Target, part of a eukaryotic ABC-type xenobiotic transporter: MPSLTESKLKVPKIDPYSKNGIQPTDFSANLEFRNVNFSYPTRKSVEVLKKFSLLIREGQTVALCGPSGSGKSTIVNLILRFYDPVGGSITLGDYDLKALNISWLRSKIGIVSQEPVLFSGSIAKNIEYGHENVTFPDIVAAAKMANAHDFISKLPLGYDTLVGERGAQLSGGQKQRIAIARALIRDPKILLLDEATSALDAESEAIVQEALDKVLL

Starting minibinder, 66 residues: GREDAAKEVARKYLGKFPSLRIQSQEVVARGPRVIVVKAYHAKSGEYPVIDVIVSDEAVEEELRRQ

Here is the predicted structure of the unmutated complex.
Amino acid sequence: MPSLTESKLKVPKIDPYSKNGIQPTDFSANLEFRNVNFSYPTRKSVEVLKKFSLLIREGQTVALCGPSGSGKSTIVNLILRFYDPVGGSITLGDYDLKALNISWLRSKIGIVSQEPVLFSGSIAKNIEYGHENVTFPDIVAAAKMANAHDFISKLPLGYDTLVGERGAQLSGGQKQRIAIARALIRDPKILLLDEATSALDAESEAIVQEALDKVLL
Amino acid sequence: GREDAAKEVARKYLGKFPSLRIQSQEVVARGPRVIVVKAYHAKSGEYPVIDVIVSDEAVEEELRRQ
């Protein structure tokens, strides 16, 4: 009888905690898809990208329009290297994404998700997520740029307020502004906007749009 | 067609940003499930670009409105 454990256990090809991979200090942050083919492993018969080519120049903002789970999510998943292309290549500057340290790669990309997820922890920890050697003034500056500082400072515990599944209940607009601060504190080379305002009421949308206008200027 | 619908989706999304004025748009990539529209705007007297990745679902929604 074949071992079900062995047939079901595959070492992930992409280990986000690996210390392997190049961490360039000087590079062009042009992101290029070169004749990329892609299907998800669970649905190999569904071709999501076919000979797809795109050049995103350093400093560009990329907006994504469409519902969750659409083809736009696939491009984000490939840029963040949650998956590798089936054919073709994706490069950042002169480097294939496969050659880069994953944590380093993601540190160069800011993303504002359509439905941001705050993990369990303080607001401060959520803002500094994925970025080392961040000072508290840096966190406050990012929050101010995202128009989040005012509501955070009015909370009884301020930036120490616990959020996430067991934490304080924040509005969609508040969560979004924390997510914007998280994206900005990375000082990203490429900014991805995944319909960041589409799920908000009109007042919250205006506040988030004002924060995004500051970033796009 | 689909390209014109993708441009309209991109225009409507970017129109939410009062500081942006779109000078022109160009479809620069196509896939089975996405169309990429490059928009040129005059935010600071320069013409920086924003790429808008438009899903086929968003394209179909726009076509139904037309």
């Amino acid at each position: 009888m074949p071992s079900l454990t062995e047939s079901k256990l595959k070492v992930p090809k992409i280990d986000p905690y690996s210390k392997n991979g190049i961490q360039p200090t000087d590079f062009s942050a042009n992101l290029e898809f070169r004749n990329v083919n892609f299907s998800y492993p669970t649905r190999k018969s569904v071709e999501v990208l076919k000979k797809f080519s795109l050049l995103i120049r350093e400093g560009q903002t990329v907006a994504l329009c469409g519902p969750s789970g659409s083809g736009k999510s696939t491009i984000v998943n490939l840029i963040l290297r949650f998956y590798d292309p089936v054919g073709g290549s994706i490069t950042l500057g002169d480097y294939d994404l496969k050659a880069l340290n994953i944590s380093w790669l993601r540190s160069k990309i800011g993303i504002v998700s359509q439905e941001p997820v705050l993990f369990s922890g303080s607001i401060a920890k959520n803002i500094e997520y994925g970025h080392e050697n961040v000072t508290f003034p840096d966190i406050v500056a990012a929050a101010k740029m995202a128009n989040a500082h005012d509501f955070i400072s009015k909370l009884p515990l301020g930036y120490d307020t616990l959020v996430g599944e067991r934490g304080a209940q924040l509005s969609g607009g508040q969560k979004q502004r924390i997510a914007i601060a998280r994206a900005l504190i990375r000082d990203p080379k490429i900014l991805l906007l995944d319909e960041a305002t589409s799920a908000l009421d009109a007042e919250s949308e205006a506040i988030v749009q004002e924060a995004l206008d500051k970033v796009l200027l | 067609g689909r390209e014109d619908a993708a441009k309209e989706v991109a225009r409507k999304y970017l129109g939410k940003f009062p500081s942006l004025r779109i000078q022109s748009q160009e479809v620069v990539a196509r896939g089975p499930r996405v169309i990429v529209v490059k928009a040129y705007h005059a935010k600071s007297g320069e013409y920086p670009v924003i790429d808008v990745i438009v899903s086929d679902e968003a394209v179909e929604e726009e076509l139904r409105r037309q």

The site centred on the target strand from T61 to C65, which paired with the binder's third strand through backbone hydrogen bonds. On one side, binder V34, V36 and I53 met a hydrophobic surface including target F52, L54, L64 and I75. On the other, the binder's first helix and following loop faced the mostly helical target stretch from E205 to L217.

All structures and binding changes here were computed predictions, not measurements. Each mutant was compared with its parent, the best design up to that point.

## Mutant 1: positions 32 and 55

After P to V at position 32 and S to Y at position 55, the predicted interface was far less stable, and the parent stayed. Binder P32 had touched target L49 and K50, while S55, in another loop, hydrogen-bonded to the backbone of target C65. Tyrosine may have crowded the strand pairing, or losing proline may have loosened its loop, but no reliable pose emerged.

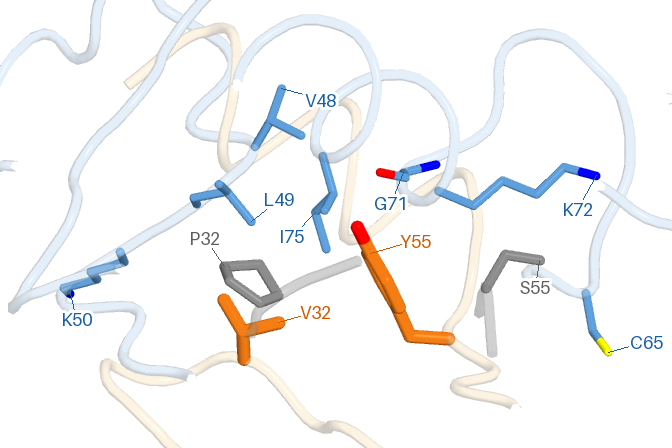
Substitutions at 32 and 55 overlaid on the parent's pose near target L49, K50 and C65, with old side chains gray, new ones orange and target residues blue. Throughout, dashed lines are the polar contacts of just the one model drawn; only those that persist from model to model count as bonds in the text.

## Mutant 2: position 17

With F to T at position 17, predicted recognition of the target was poorer, so the substitution was dropped. The phenylalanine had reached from its loop to target L212, D213 and L216. Threonine hydrogen-bonded to D213 but missed both leucines, suggesting that hydrophobic coverage mattered more than the added bond.

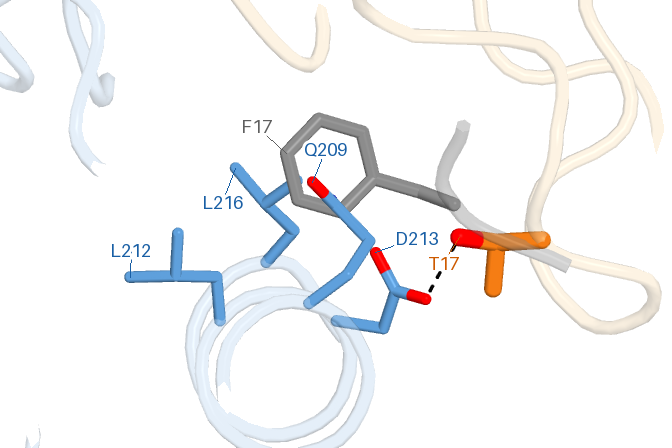
F to T at position 17, beside target L212, D213 and L216.

## Mutant 3: positions 43 and 57

Computationally, the binder carrying K to T at position 43 and E to W at position 57 bound comparably to the parent, which was retained. Loop position 43 had no lasting target contact in either form. In the second helix, tryptophan rested on target P67 as glutamate had, apparently gaining little from its size.

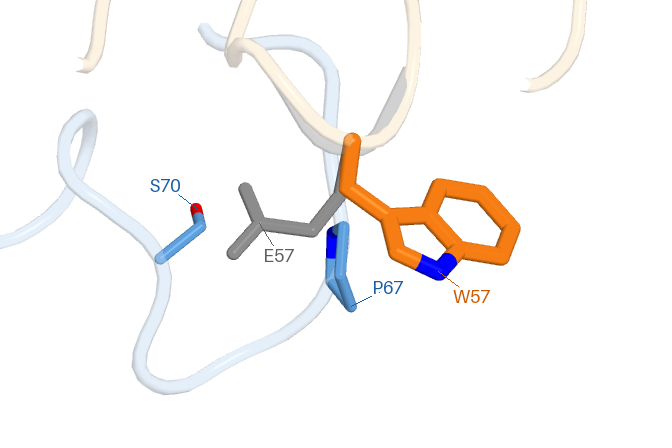
E to W at position 57, near target P67 and S70.

## Mutant 4: positions 28 and 54

V to M at position 28 and V to A at position 54 left the modelled interface far less stable, and neither was kept. Both strand valines had only grazed the target, V28 at S53 and L54, and V54 at C65. The mutant could not be placed reliably. Such light contacts did not explain this, though the binder's own fold may have suffered.

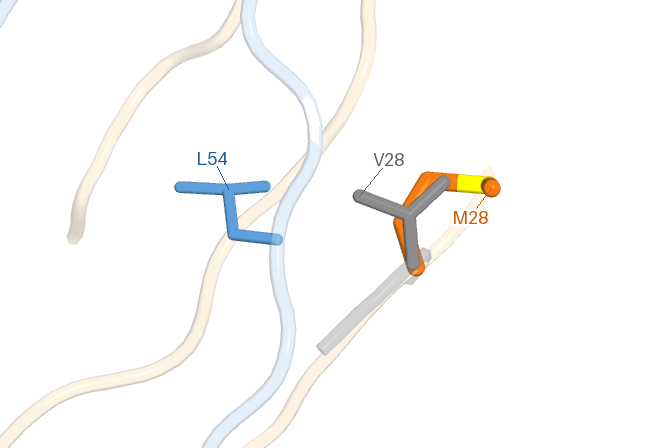
V to M at position 28, overlaid on the parent's pose near target L54.

## Mutant 5: positions 51 and 58

With D to N at position 51 and A to F at position 58, predicted recognition was better, and this mutant became the parent. On the third strand, asparagine preserved aspartate's hydrogen bond to target Q60 and the backbone pairing with T61 and A63. In the second helix, phenylalanine covered target C65, G66 and P67, where alanine had hardly reached. The added packing was a plausible cause, although removing a charge may also have helped.

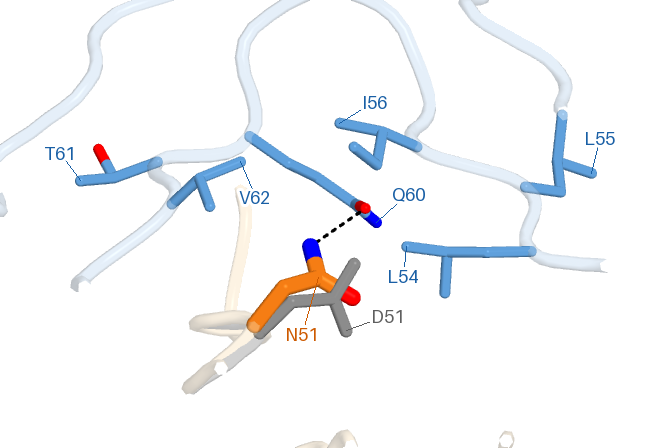
D to N at position 51, near target Q60, T61 and V62.

## Mutant 6: position 36

The binder carrying V to L at position 36 was computed to bind far less favorably than the parent and was set aside. On the second strand, valine had touched target F52 and L54, whereas leucine reached only L54. Binder K16 also lost its salt bridge to target E205, hinting that the extra bulk disturbed how this parent sat.

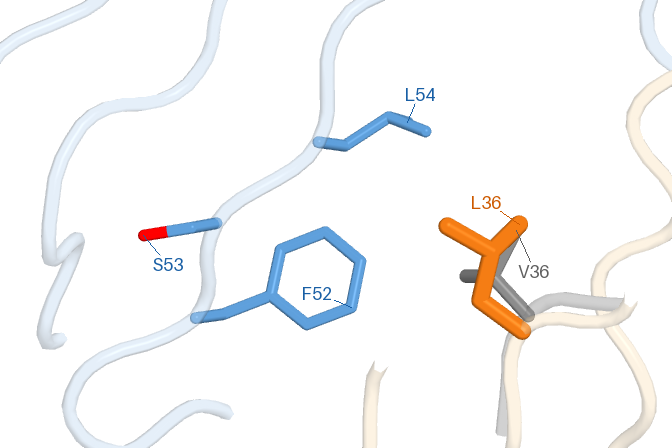
V to L at position 36, beside target F52, S53 and L54.

## Mutant 7: positions 32 and 53

After P to R at position 32 and I to M at position 53, the predicted interface was far less stable, so the parent remained. Binder I53 had extended from the paired strand toward target V62, L64, K72 and I75, and P32 had met target L49 and K50. Both replacements were longer and more flexible, but without a dependable pose or separate mutants, neither could be blamed alone.

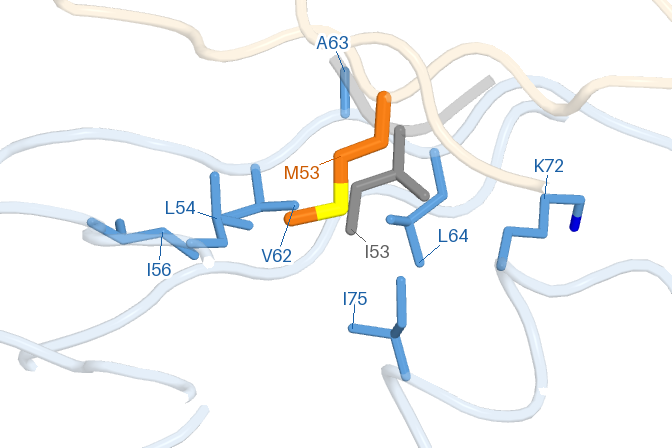
I to M at position 53, with target V62, L64, K72 and I75.

## Mutant 8: position 57

With E to Q at position 57, predicted recognition was intact but no better, and the parent was kept. Glutamine lay against target P67 just as glutamate had. Together with the earlier tryptophan, this suggested that the contact needed no negative charge.

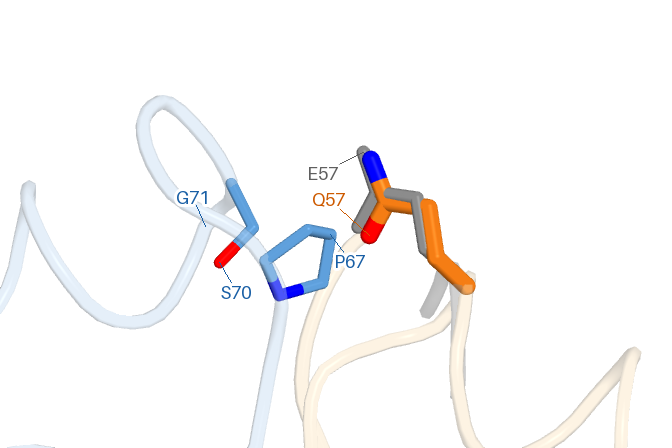
E to Q at position 57, near target P67, S70 and G71.

## Mutant 9: positions 19 and 51

Computationally, the binder carrying S to I at position 19 and N to Y at position 51 bound far less favorably, and it was discarded. Binder S19 had hydrogen-bonded to target D213, which isoleucine merely touched. Tyrosine kept the strand pairing and added contacts with target L54, L55 and I56, but binder F17 and L20 both left target L216. Losses along the target helix plausibly outweighed those gains.

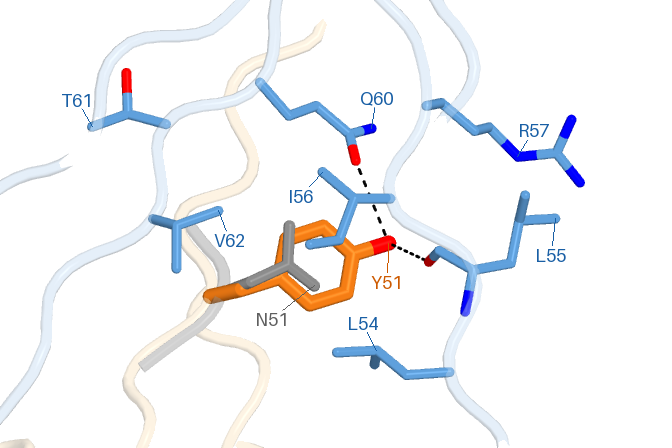
N to Y at position 51, among target L54, L55, I56 and Q60.

## Mutant 10: position 33

After R to L at position 33, the modelled interface was more stable, making this the new parent. Arginine had leaned on target V48, yet leucine made no persistent target contact. The benefit was probably indirect, perhaps from the loop resettling. Binder P32 moved from target L49 and K50 to F52, binder V34 gained target L54, and binder H41 formed a hydrogen bond to target D213.

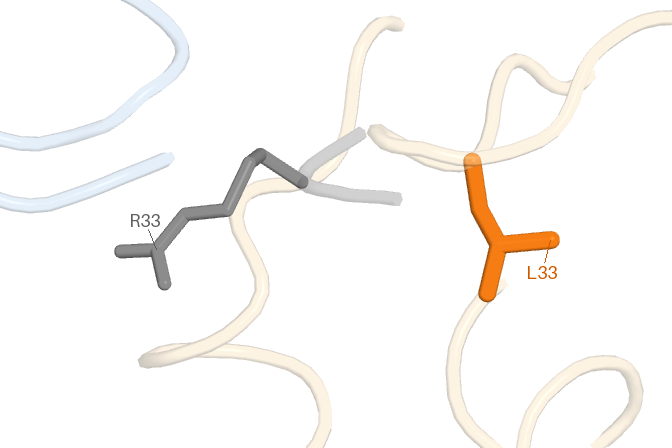
R to L at position 33, with the previous binder overlaid on the new pose.

## Mutant 11: positions 32 and 34

With P to E at position 32 and V to L at position 34, predicted recognition was far poorer, and neither was adopted. Glutamate lost proline's contact with target F52. Leucine, on the second strand, kept target F52 but traded L54 for I75, and the pose shifted. Either charge or bulk could have unsettled this hydrophobic patch.

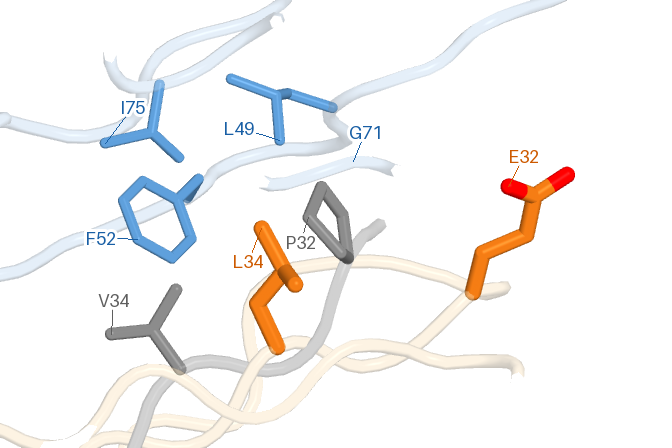
Substitutions at 32 and 34 near target L49, F52 and I75, with the parent overlaid on the new pose.

## Mutant 12: positions 29 and 34

The binder carrying A to V at position 29 and V to R at position 34 was predicted to bind far less favorably, leaving the parent unchanged. Binder A29, on the first strand, had touched target F52, and V34 had met target F52 and L54. No trustworthy pose resulted. Burying arginine there would likely be costly, though valine at 29 might also have caused crowding.

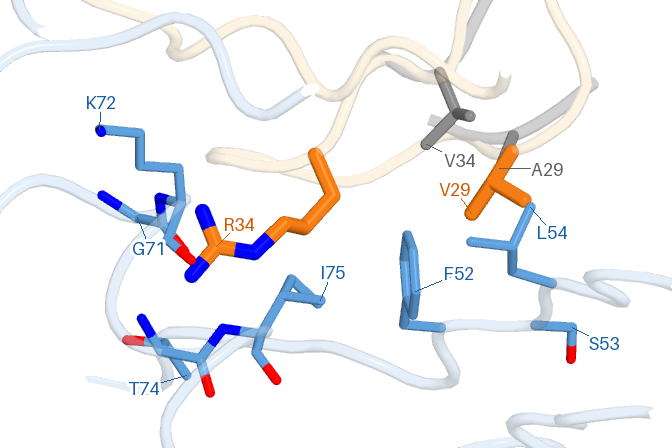
Substitutions at 29 and 34, overlaid on the parent's pose near target F52, L54 and I75.

## Mutant 13: position 50

I to H at position 50 made the predicted interface far less stable and was not retained. Isoleucine had rested against target T61 from the third strand, while the mutant had no well-defined placement. A polar ring may have fitted poorly beside the paired strands or weakened the binder's fold.

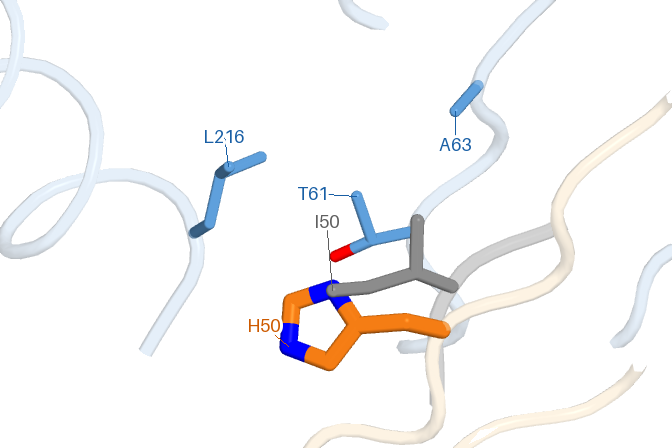
I to H at position 50, with target T61, A63 and L216.

## Mutant 14: positions 9 and 41

With V to M at position 9 and H to F at position 41, predicted recognition was far poorer, and the parent stood. Position 9, in the first helix, only brushed target C65 in either form. On the second strand, histidine had hydrogen-bonded to target D213 and touched L216 and L217. Phenylalanine maintained none of this, making it the likelier cause, though it was not tested alone.

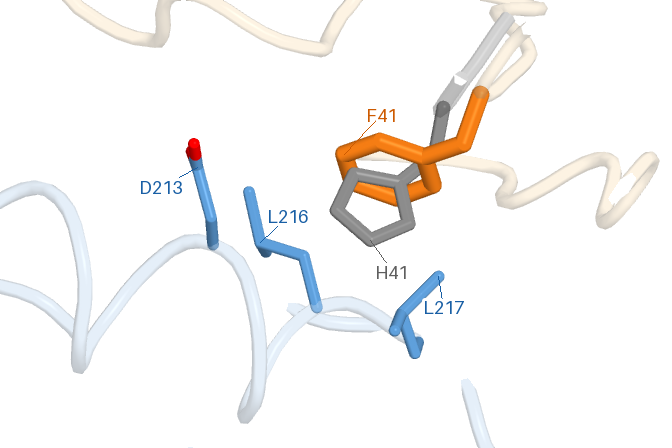
H to F at position 41, near target D213, L216 and L217.

## Mutant 15: positions 36 and 53

Computationally, the binder carrying V to L at position 36 and I to V at position 53 bound more favorably than the parent and replaced it. Binder V36 no longer had a steady target contact, and leucine only skimmed target Q60. Valine at 53 preserved the backbone pairing and the contact with target L64, exchanging V62 and I75 for K72. Since leucine at 36 had fared badly alone, the smaller valine may have made room for it. However, position 33 had also changed in between.

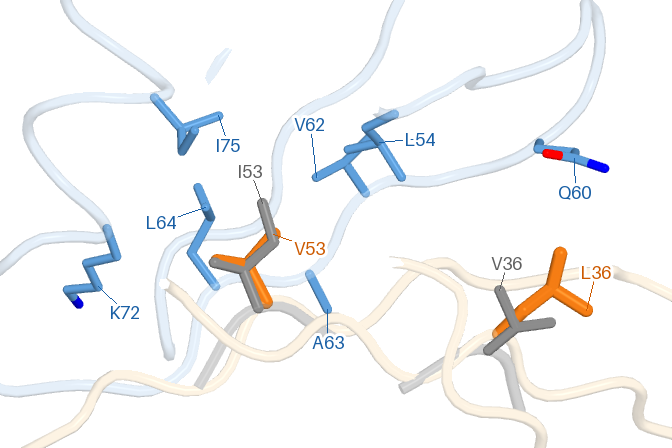
Substitutions at 36 and 53, near target Q60, V62, L64 and K72.

## What the target favored

Mutant 15 was the best overall, with far better predicted binding than the start. It carried L33, L36, N51, V53 and F58.

Final design: GREDAAKEVARKYLGKFPSLRIQSQEVVARGPLVILVKAYHAKSGEYPVINVVVSDEFVEEELRRQ

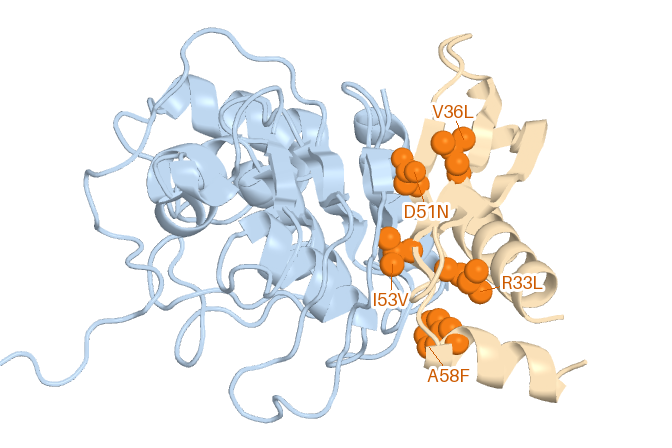
The final complex, with the target pale blue, the binder pale orange and side chains differing from the start as orange spheres.

The predictions favored a binder strand paired with target T61 to C65, with hydrophobic residues at 50 and 53, a compact polar residue at 51 and serine at 55. Small nonpolar residues at binder 29, 32 and 34 suited the patch around target F52. The target helix was best served by binder F17 over its leucines, S19 and H41 as hydrogen-bond partners for D213, and K16 opposite E205. Binder F58 covered target C65 to P67, although its gain was shared with N51. Leucine outperformed arginine at 33, while position 57 tolerated variety.

The predictions disfavored a small polar residue at 17, histidine at 50, and mutants that removed partners of target D213 or brought charge and bulk toward target F52. Leucine at 36 was favored only alongside L33 and V53, so side-chain size was best judged in the context of the whole design.